# Mutations in a minibinder against Wolbachia ribosomal protein uL18

The target is large ribosomal subunit protein uL18 from Wolbachia.

Target sequence: MRRLYNFLSNYERRKIRNRKKLNGNFRISLFKSNRHFYAQLIDDTKSITLTSASTLDPKIRDACKSKVNANSVRQVASLMAERLSGVKLDQQIIFDCGAYKYTGVISQFAEVLRNAGLRF

Starting binder sequence: SEIEEMLEQQLELLREPYDETMEVIAEDPAHRDDAIAFFEWEANRFRSDLRGAEEPALQAMFRRLIEAAEEYADRARAIPQ

Co-folded model of the target and the binder:
């Protein structure tokens, strides 16, 4: 399977990760497939996932209807914001669009998180 | 140890969404390729973490996380379409 072709070389990914570790950042990481949208909050200083949400989550799966659109990504964002209530966010958050442009459903996802109080 | 606790917490955090993903595929195999892509994305993320880790205990943790994501990807591939 070749659909995820390494957009960045392993060397470049390592450089970015090492730089983030020196700065102690949190990172919102996104993955979008044809029918589903995934989001994770990652602590880059510890290299661990703190929480996640997706259109596959039973709490929102039926309402998302296996589509990636404004409705479904806003529900993922709301669910993620709810799950962040137990997470201490004491470092800068980087919104990592990866290979995606900051438009459309990506920007709508980010808007919900910002309205919930996240700063990035 | 602290790293062993981190591994257990990470595996527990992954288990529920990964199992939920498998439930969706079992109900409708049309989601199979999306799930494989997600599990492969996860494994690649942990591989990048492994390459950046210098401590042997962290390296072992990331190897375990890679294995977990790859096992789910293999289970998803085994589902007939």
């Amino acid at each position: 399977m070749r659909r995820l072709y390494n957009f960045l070389s392993n060397y470049e990914r390592r450089k970015i990760r090492n730089r983030k570790k020196l700065n102690g950042n949190f990172r919102i990481s996104l993955f979008k497939s044809n029918r589903h949208f995934y989001a994770q909050l990652i602590d880059d200083t510890k290299s661990i996932t703190l929480t996640s949400a997706s259109t596959l989550d039973p709490k929102i799966r039926d309402a998302c209807k296996s589509k990636v659109n404004a409705n479904s990504v806003r529900q993922v964002a709301s669910l993620m914001a709810e799950r962040l209530s137990g997470v201490k966010l004491d470092q800068q958050i980087i919104f990592d669009c990866g290979a995606y442009k900051y438009t459309g459903v990506i920007s709508q996802f980010a808007e919900v998180l910002r309205n919930a109080g996240l700063r990035f | 140890s602290e790293i062993e606790e981190m591994l257990e917490q990470q595996l527990e955090l992954l288990r529920e969404p990964y199992d939920e993903t498998m439930e969706v595929i079992a109900e409708d195999p049309a989601h199979r390729d999306d799930a494989i892509a997600f599990f492969e994305w996860e494994a690649n993320r942990f591989r990048s973490d492994l390459r950046g880790a210098e401590e042997p205990a962290l390296q072992a943790m990331f190897r375990r996380l890679i294995e977990a994501a790859e096992e789910y990807a293999d289970r998803a591939r085994a589902i007939p379409q």

All structures and outcomes described here are computed predictions, and none has been checked by experiment.

1. The first candidate combines Q10→L in binder helix 1 with F62→T in helix 3, and the modelled interaction gets weaker. In the starting design, Q10 rests against target I48 and T49 and hydrogen-bonds to the T49 backbone, while F62 touches target S47. Leucine cannot form that bond, but the candidate has no reliable pose and neither mutation can be singled out. The starting design remains the baseline.

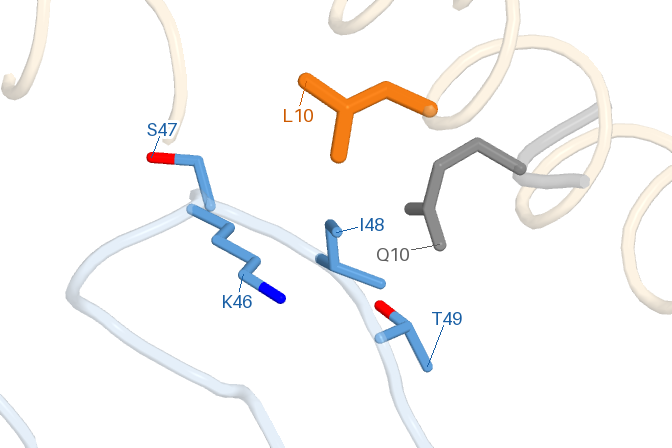
Q10→L beside target K46, S47, I48 and T49, with the old side chain gray, the new one orange and target residues blue. These views use one predicted model apiece and draw its polar contacts as dashes; the text counts only contacts that most of the models share.

2. E40→I, in helix 2, is predicted to be harmless. Neither side chain makes lasting contact with the target, which probably explains why removing the charge matters little. The mutation is not kept.

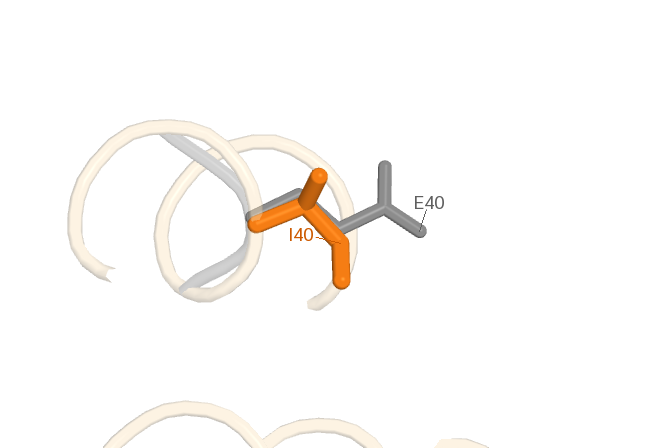
E40→I, with the old binder laid onto the new pose and no target residue close enough to draw.

3. Q10→R alone weakens the modelled interaction and is discarded. The binder cannot be placed with confidence, so its new contacts are unknown. Arginine can donate hydrogen bonds, but its length and charge may not suit the spot that glutamine occupies beside the backbone of target T49.

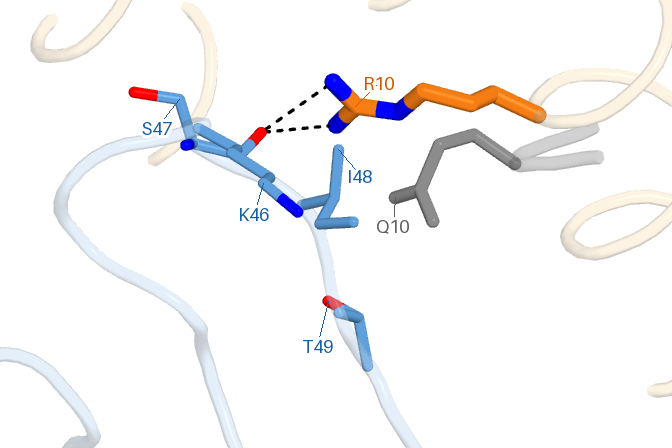
Q10→R beside target K46, S47, I48 and T49.

4. Together, R45→L and R51→F in helix 2 are predicted to be harmful. Binder R45 hydrogen-bonds to target Q40 and T49 and lies against I42, whereas R51 has no steady partner. Losing those bonds to a nonpolar leucine is the likelier cause, though no dependable pose is available to confirm it. The baseline stands.

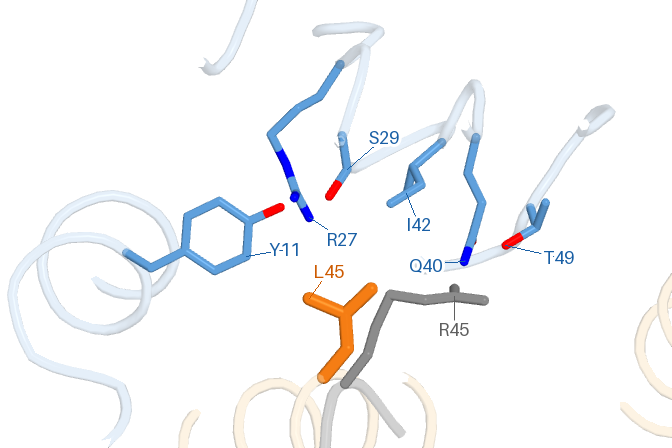
R45→L near target S29, Q40, I42 and T49.

5. With Q10→Y and H31→T, the modelled interaction gets weaker. The pair replaces both the glutamine bonded to target T49 and the helix 2 histidine that touches and hydrogen-bonds to target H36. Either loss could matter, and the resulting pose is too uncertain to interpret. Both mutations are dropped.

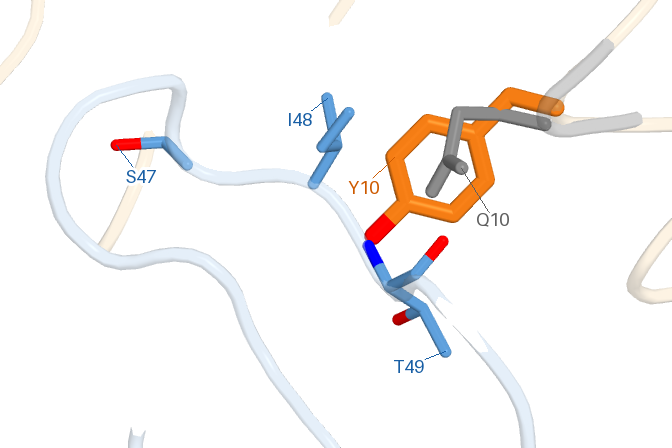
Q10→Y near target S47, I48 and T49, with the candidate laid onto the earlier pose.

6. T21→Y, in helix 1, makes the modelled interaction much stronger. Threonine touches only target L56, while tyrosine also reaches H36. The binder shifts, bringing P17 against target Y38, E20 against target L56 and E23 into a salt bridge with target R61. Meanwhile V24 leaves target L56, and R45 loses its bond to target Q40. The gain may owe as much to this reseating as to the ring itself. This candidate becomes the baseline.

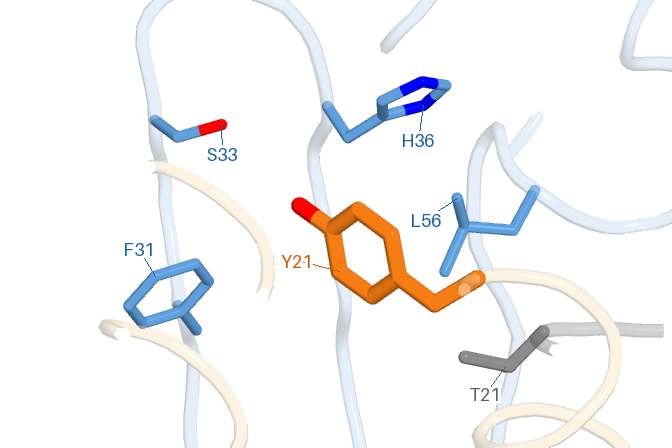
T21→Y among target F31, S33, H36 and L56.

7. L13→Q in helix 1, paired with L58→M in helix 3, is predicted to be very harmful. Binder L13 lies against target T49 and L50, but glutamine only grazes T49. The pose moves, and the salt bridge from E23 to target R61 is lost. Position 58 has no steady contact before or after, so a polar group in leucine's place is the more plausible cause. Neither mutation is kept.

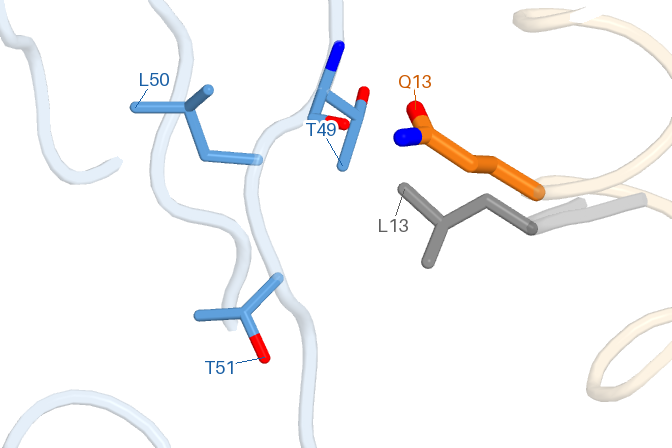
L13→Q beside target T49, L50 and T51.

8. Y21→N leaves the modelled interaction about as strong as before. Asparagine stays against target L56 and trades the H36 contact for a hydrogen bond to target Y38. In the shifted pose, D28 gains a salt bridge to target R35, while H31 loses its bond to target H36. An aromatic ring thus seems to be only one way of serving this position. The baseline keeps tyrosine.

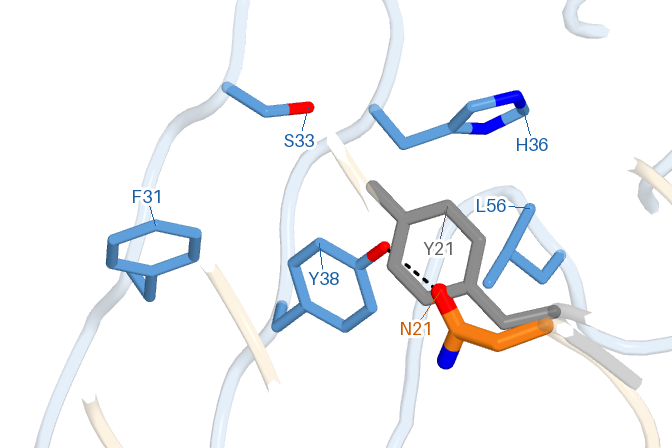
Y21→N among target F31, H36, Y38 and L56.

9. The combination of I3→L and L58→E is predicted to be harmless. Neither position engages the target steadily in either form. Elsewhere, L13 loses touch with target T49 and L50, and H31 loses its bond to target H36, suggesting that these contacts are dispensable. The baseline is unchanged.

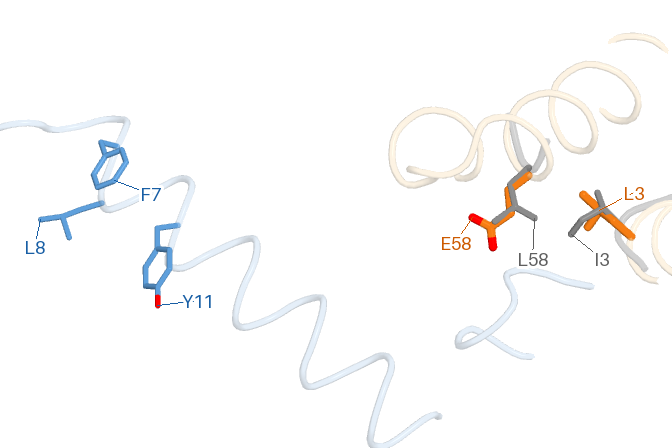
L58→E and I3→L, with target F7, L8 and Y11.

10. When R45→Y and D49→E are combined in helix 2, the modelled interaction gets much weaker. The pose shifts, and tyrosine still meets target I42 but lacks arginine's hydrogen bonds to target T49 and the S47 backbone. The longer E49 bonds to target S47 but brings its negative charge near target D44. Lost bonds and repulsion may both contribute, and the pair is rejected.

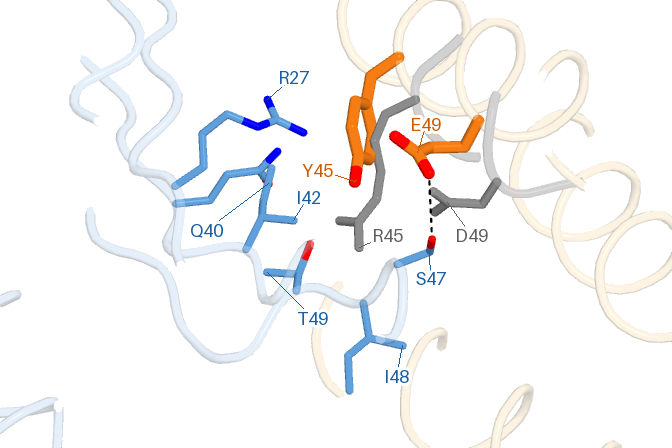
R45→Y and D49→E near target Q40, I42, S47 and T49.

11. D49→G, with the loop mutation E55→M, has little effect on the modelled interaction. Glycine gives up most of aspartate's contact with target S47, and position 55 stays off the interface. As the binder shifts, D34 gains a bond to the backbone of target N34, while R45 loses its bond to that of target S47. The D49 side chain appears unnecessary, but the baseline stays.

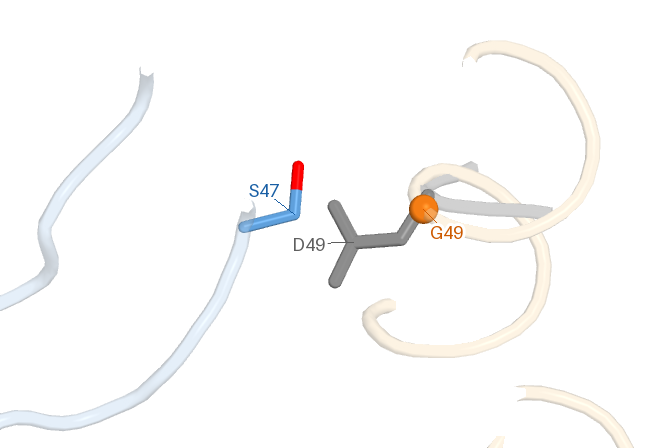
D49→G beside target S47.

12. The candidate carrying Q10→L and E20→W has a much weaker modelled interaction. Leucine loses the backbone bond to target T49 and only brushes that stretch. Tryptophan removes a negative charge near target D57 and lies on L56, D57 and P58, yet the pose moves and D34 loses its salt bridge to target R35. This fits the earlier Q10 results, although tryptophan's bulk could also be responsible. Both are discarded.

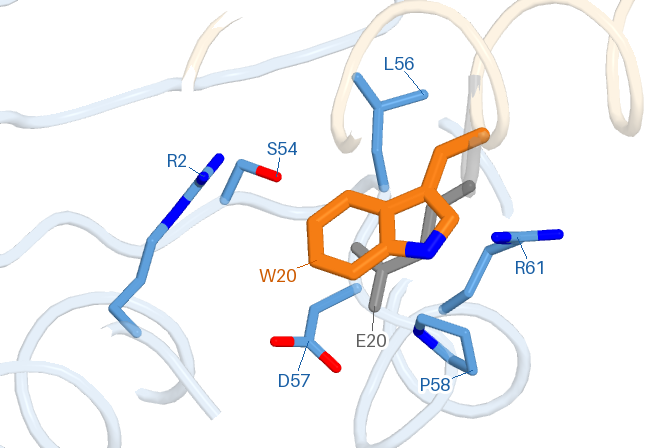
E20→W near target L56, D57, P58 and R61.

13. P17→H, in helix 1, is predicted to be neutral. Proline's contact with target Y38 disappears, and histidine scarcely reaches target S52. New contacts from E2 and M6 to target K46 may offset the losses, which include that between Y21 and target H36. Proline is retained.

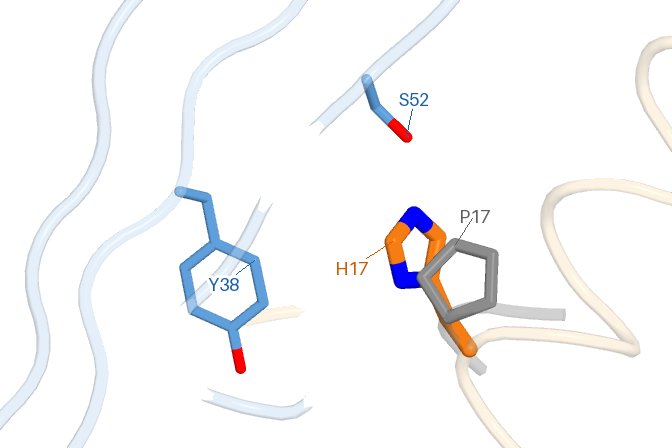
P17→H with target Y38 and S52.

14. L58→Y leaves the modelled interaction essentially unchanged and is not adopted. Leucine has no regular partner, and the larger tyrosine only skims target K46. This helix 3 position seems too peripheral to add much.

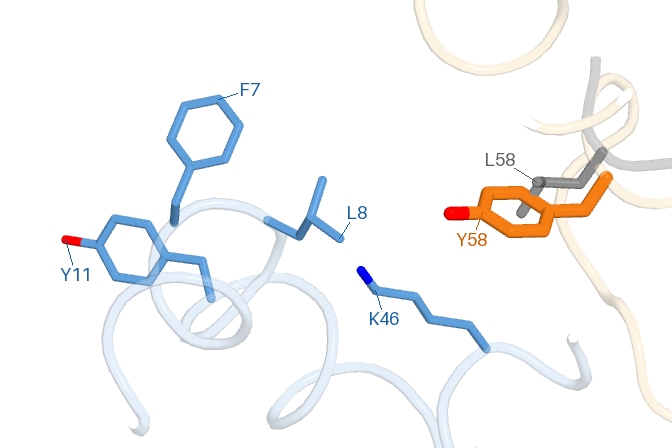
L58→Y with target F7, L8, Y11 and K46.

15. E20→Q and E42→K together are predicted to be helpful. Glutamine remains against target L56 while removing the negative charge beside target D57. In helix 2, E42 hardly reaches target Y38 and Q40, whereas lysine hydrogen-bonds to both and lies against the Y38 ring. Binder E2 and M6 also engage target K46, though helix 1 loses contacts with target L50, Y38 and H36. Reduced repulsion and new bonds are both plausible causes, and they cannot be separated. Both mutations join Y21 in the new baseline.

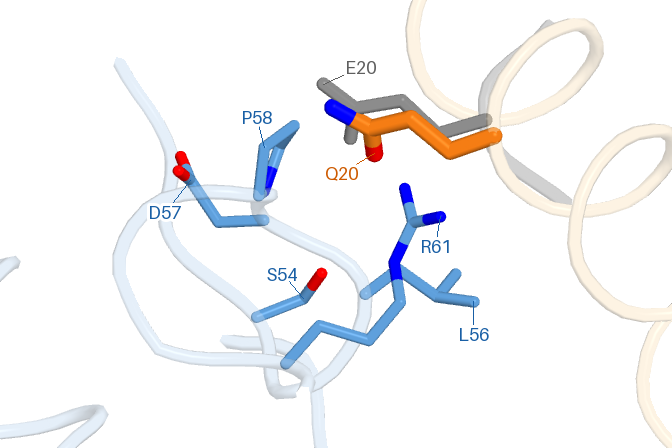
E20→Q near target L56, D57, P58 and R61.

16. L13→A is predicted to be harmless, although it removes leucine's remaining contact with target T49. This suggests that the damage in candidate 7 reflects the introduction of glutamine more than the loss of leucine, with the caveat that the baseline differs and that candidate has a second mutation. Leucine stays.

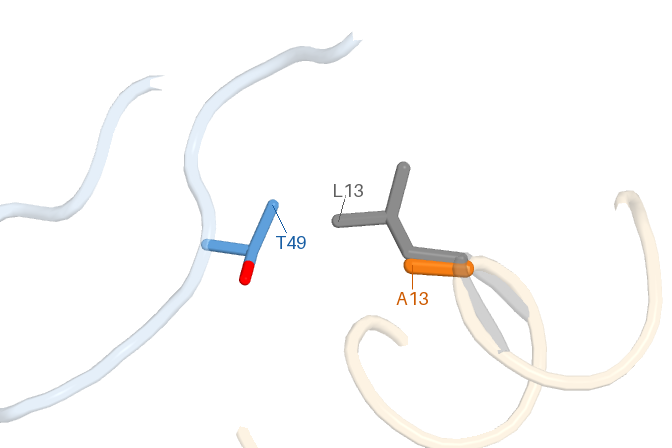
L13→A beside target T49.

17. With A37→S and F38→I in helix 2, the modelled interaction becomes much weaker. Serine meets target F31 more fully than alanine does, and isoleucine retains phenylalanine's partners, target F31 and Y38, so the local contacts do not explain the result. A branched side chain may fit those rings less well than a flat one. Farther away, E2 and M6 disengage from target K46. The pair is dropped.

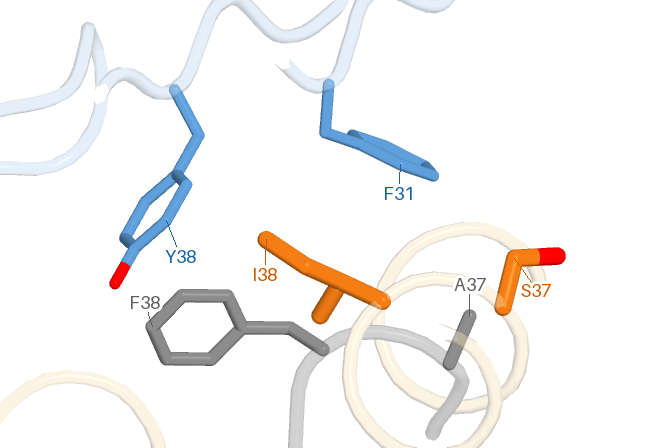
F38→I and A37→S with target F31 and Y38.

18. W41→F plus D49→Y makes no appreciable difference to the modelled interaction. Tryptophan spans target L30, F31, Y38 and Q40, while phenylalanine keeps just the two aromatic partners, which may be sufficient. Tyrosine rests on target S47 as aspartate does. Neither mutation is carried forward.

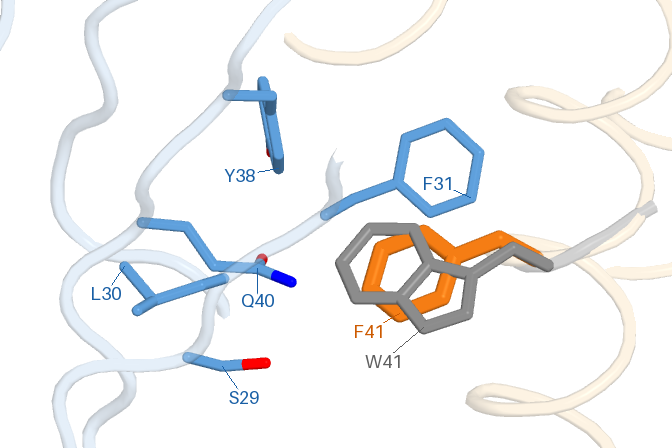
W41→F among target L30, F31, Y38 and Q40.

19. V24→S with F38→M is predicted to be very harmful. Serine keeps valine's contact with target L56 but loses R61, and methionine keeps target F31 but loses Y38. The salt bridges from E2 to target K46 and E23 to target R61 also break, although E27 now pairs with R61. Reduced nonpolar packing at either site could be responsible, and the baseline holds.

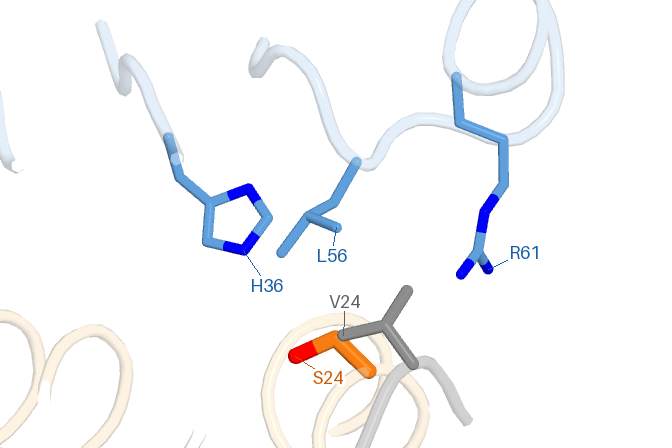
V24→S near target H36, L56 and R61.

The best design overall is candidate 15, which carries E20→Q, T21→Y and E42→K. Its interface is confidently predicted, and its modelled interaction is much stronger than that of the starting design.

Final binder sequence: SEIEEMLEQQLELLREPYDQYMEVIAEDPAHRDDAIAFFEWKANRFRSDLRGAEEPALQAMFRRLIEAAEEYADRARAIPQ

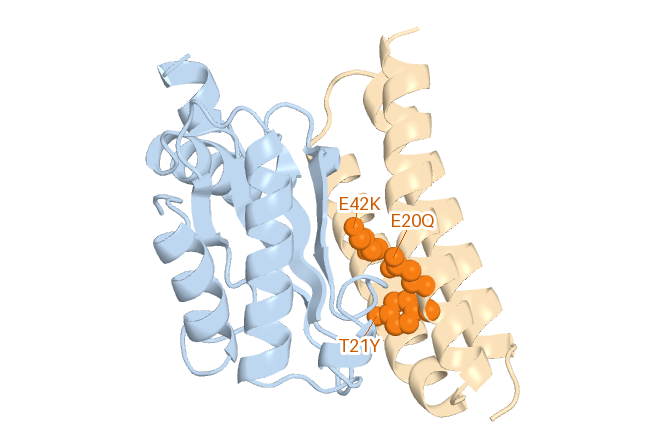
The final complex, with the target pale blue, the binder pale orange and side chains that differ from the start as orange spheres.

Against this target, the predictions favor an interface carried by binder helices 1 and 2. Helix 2 presents aromatic side chains to target F31 and Y38: phenylalanine at 38, and tryptophan or phenylalanine at 41. Polar residues surround them, with K42 bonding to target Y38 and Q40, and R45 to target Q40, T49 and the S47 backbone. Binder H31 meets target H36, and D34, which is never varied, engages the target loop from S33 to H36.

On helix 1, the predictions favor glutamine at 10 for its bond to the target T49 backbone, and tyrosine or asparagine over threonine at 21. Neutral Q20, in combination with K42, suits the area near target D57, and nonpolar V24 covers target L56 and R61. Changes at binder positions 3, 17, 40, 55 and 58 offer little. The predictions argue against replacing Q10 and, on evidence from paired mutations only, against losing R45 or the F38 ring, placing polar residues at 13 or 24, or extending an acid from position 49 toward target D44.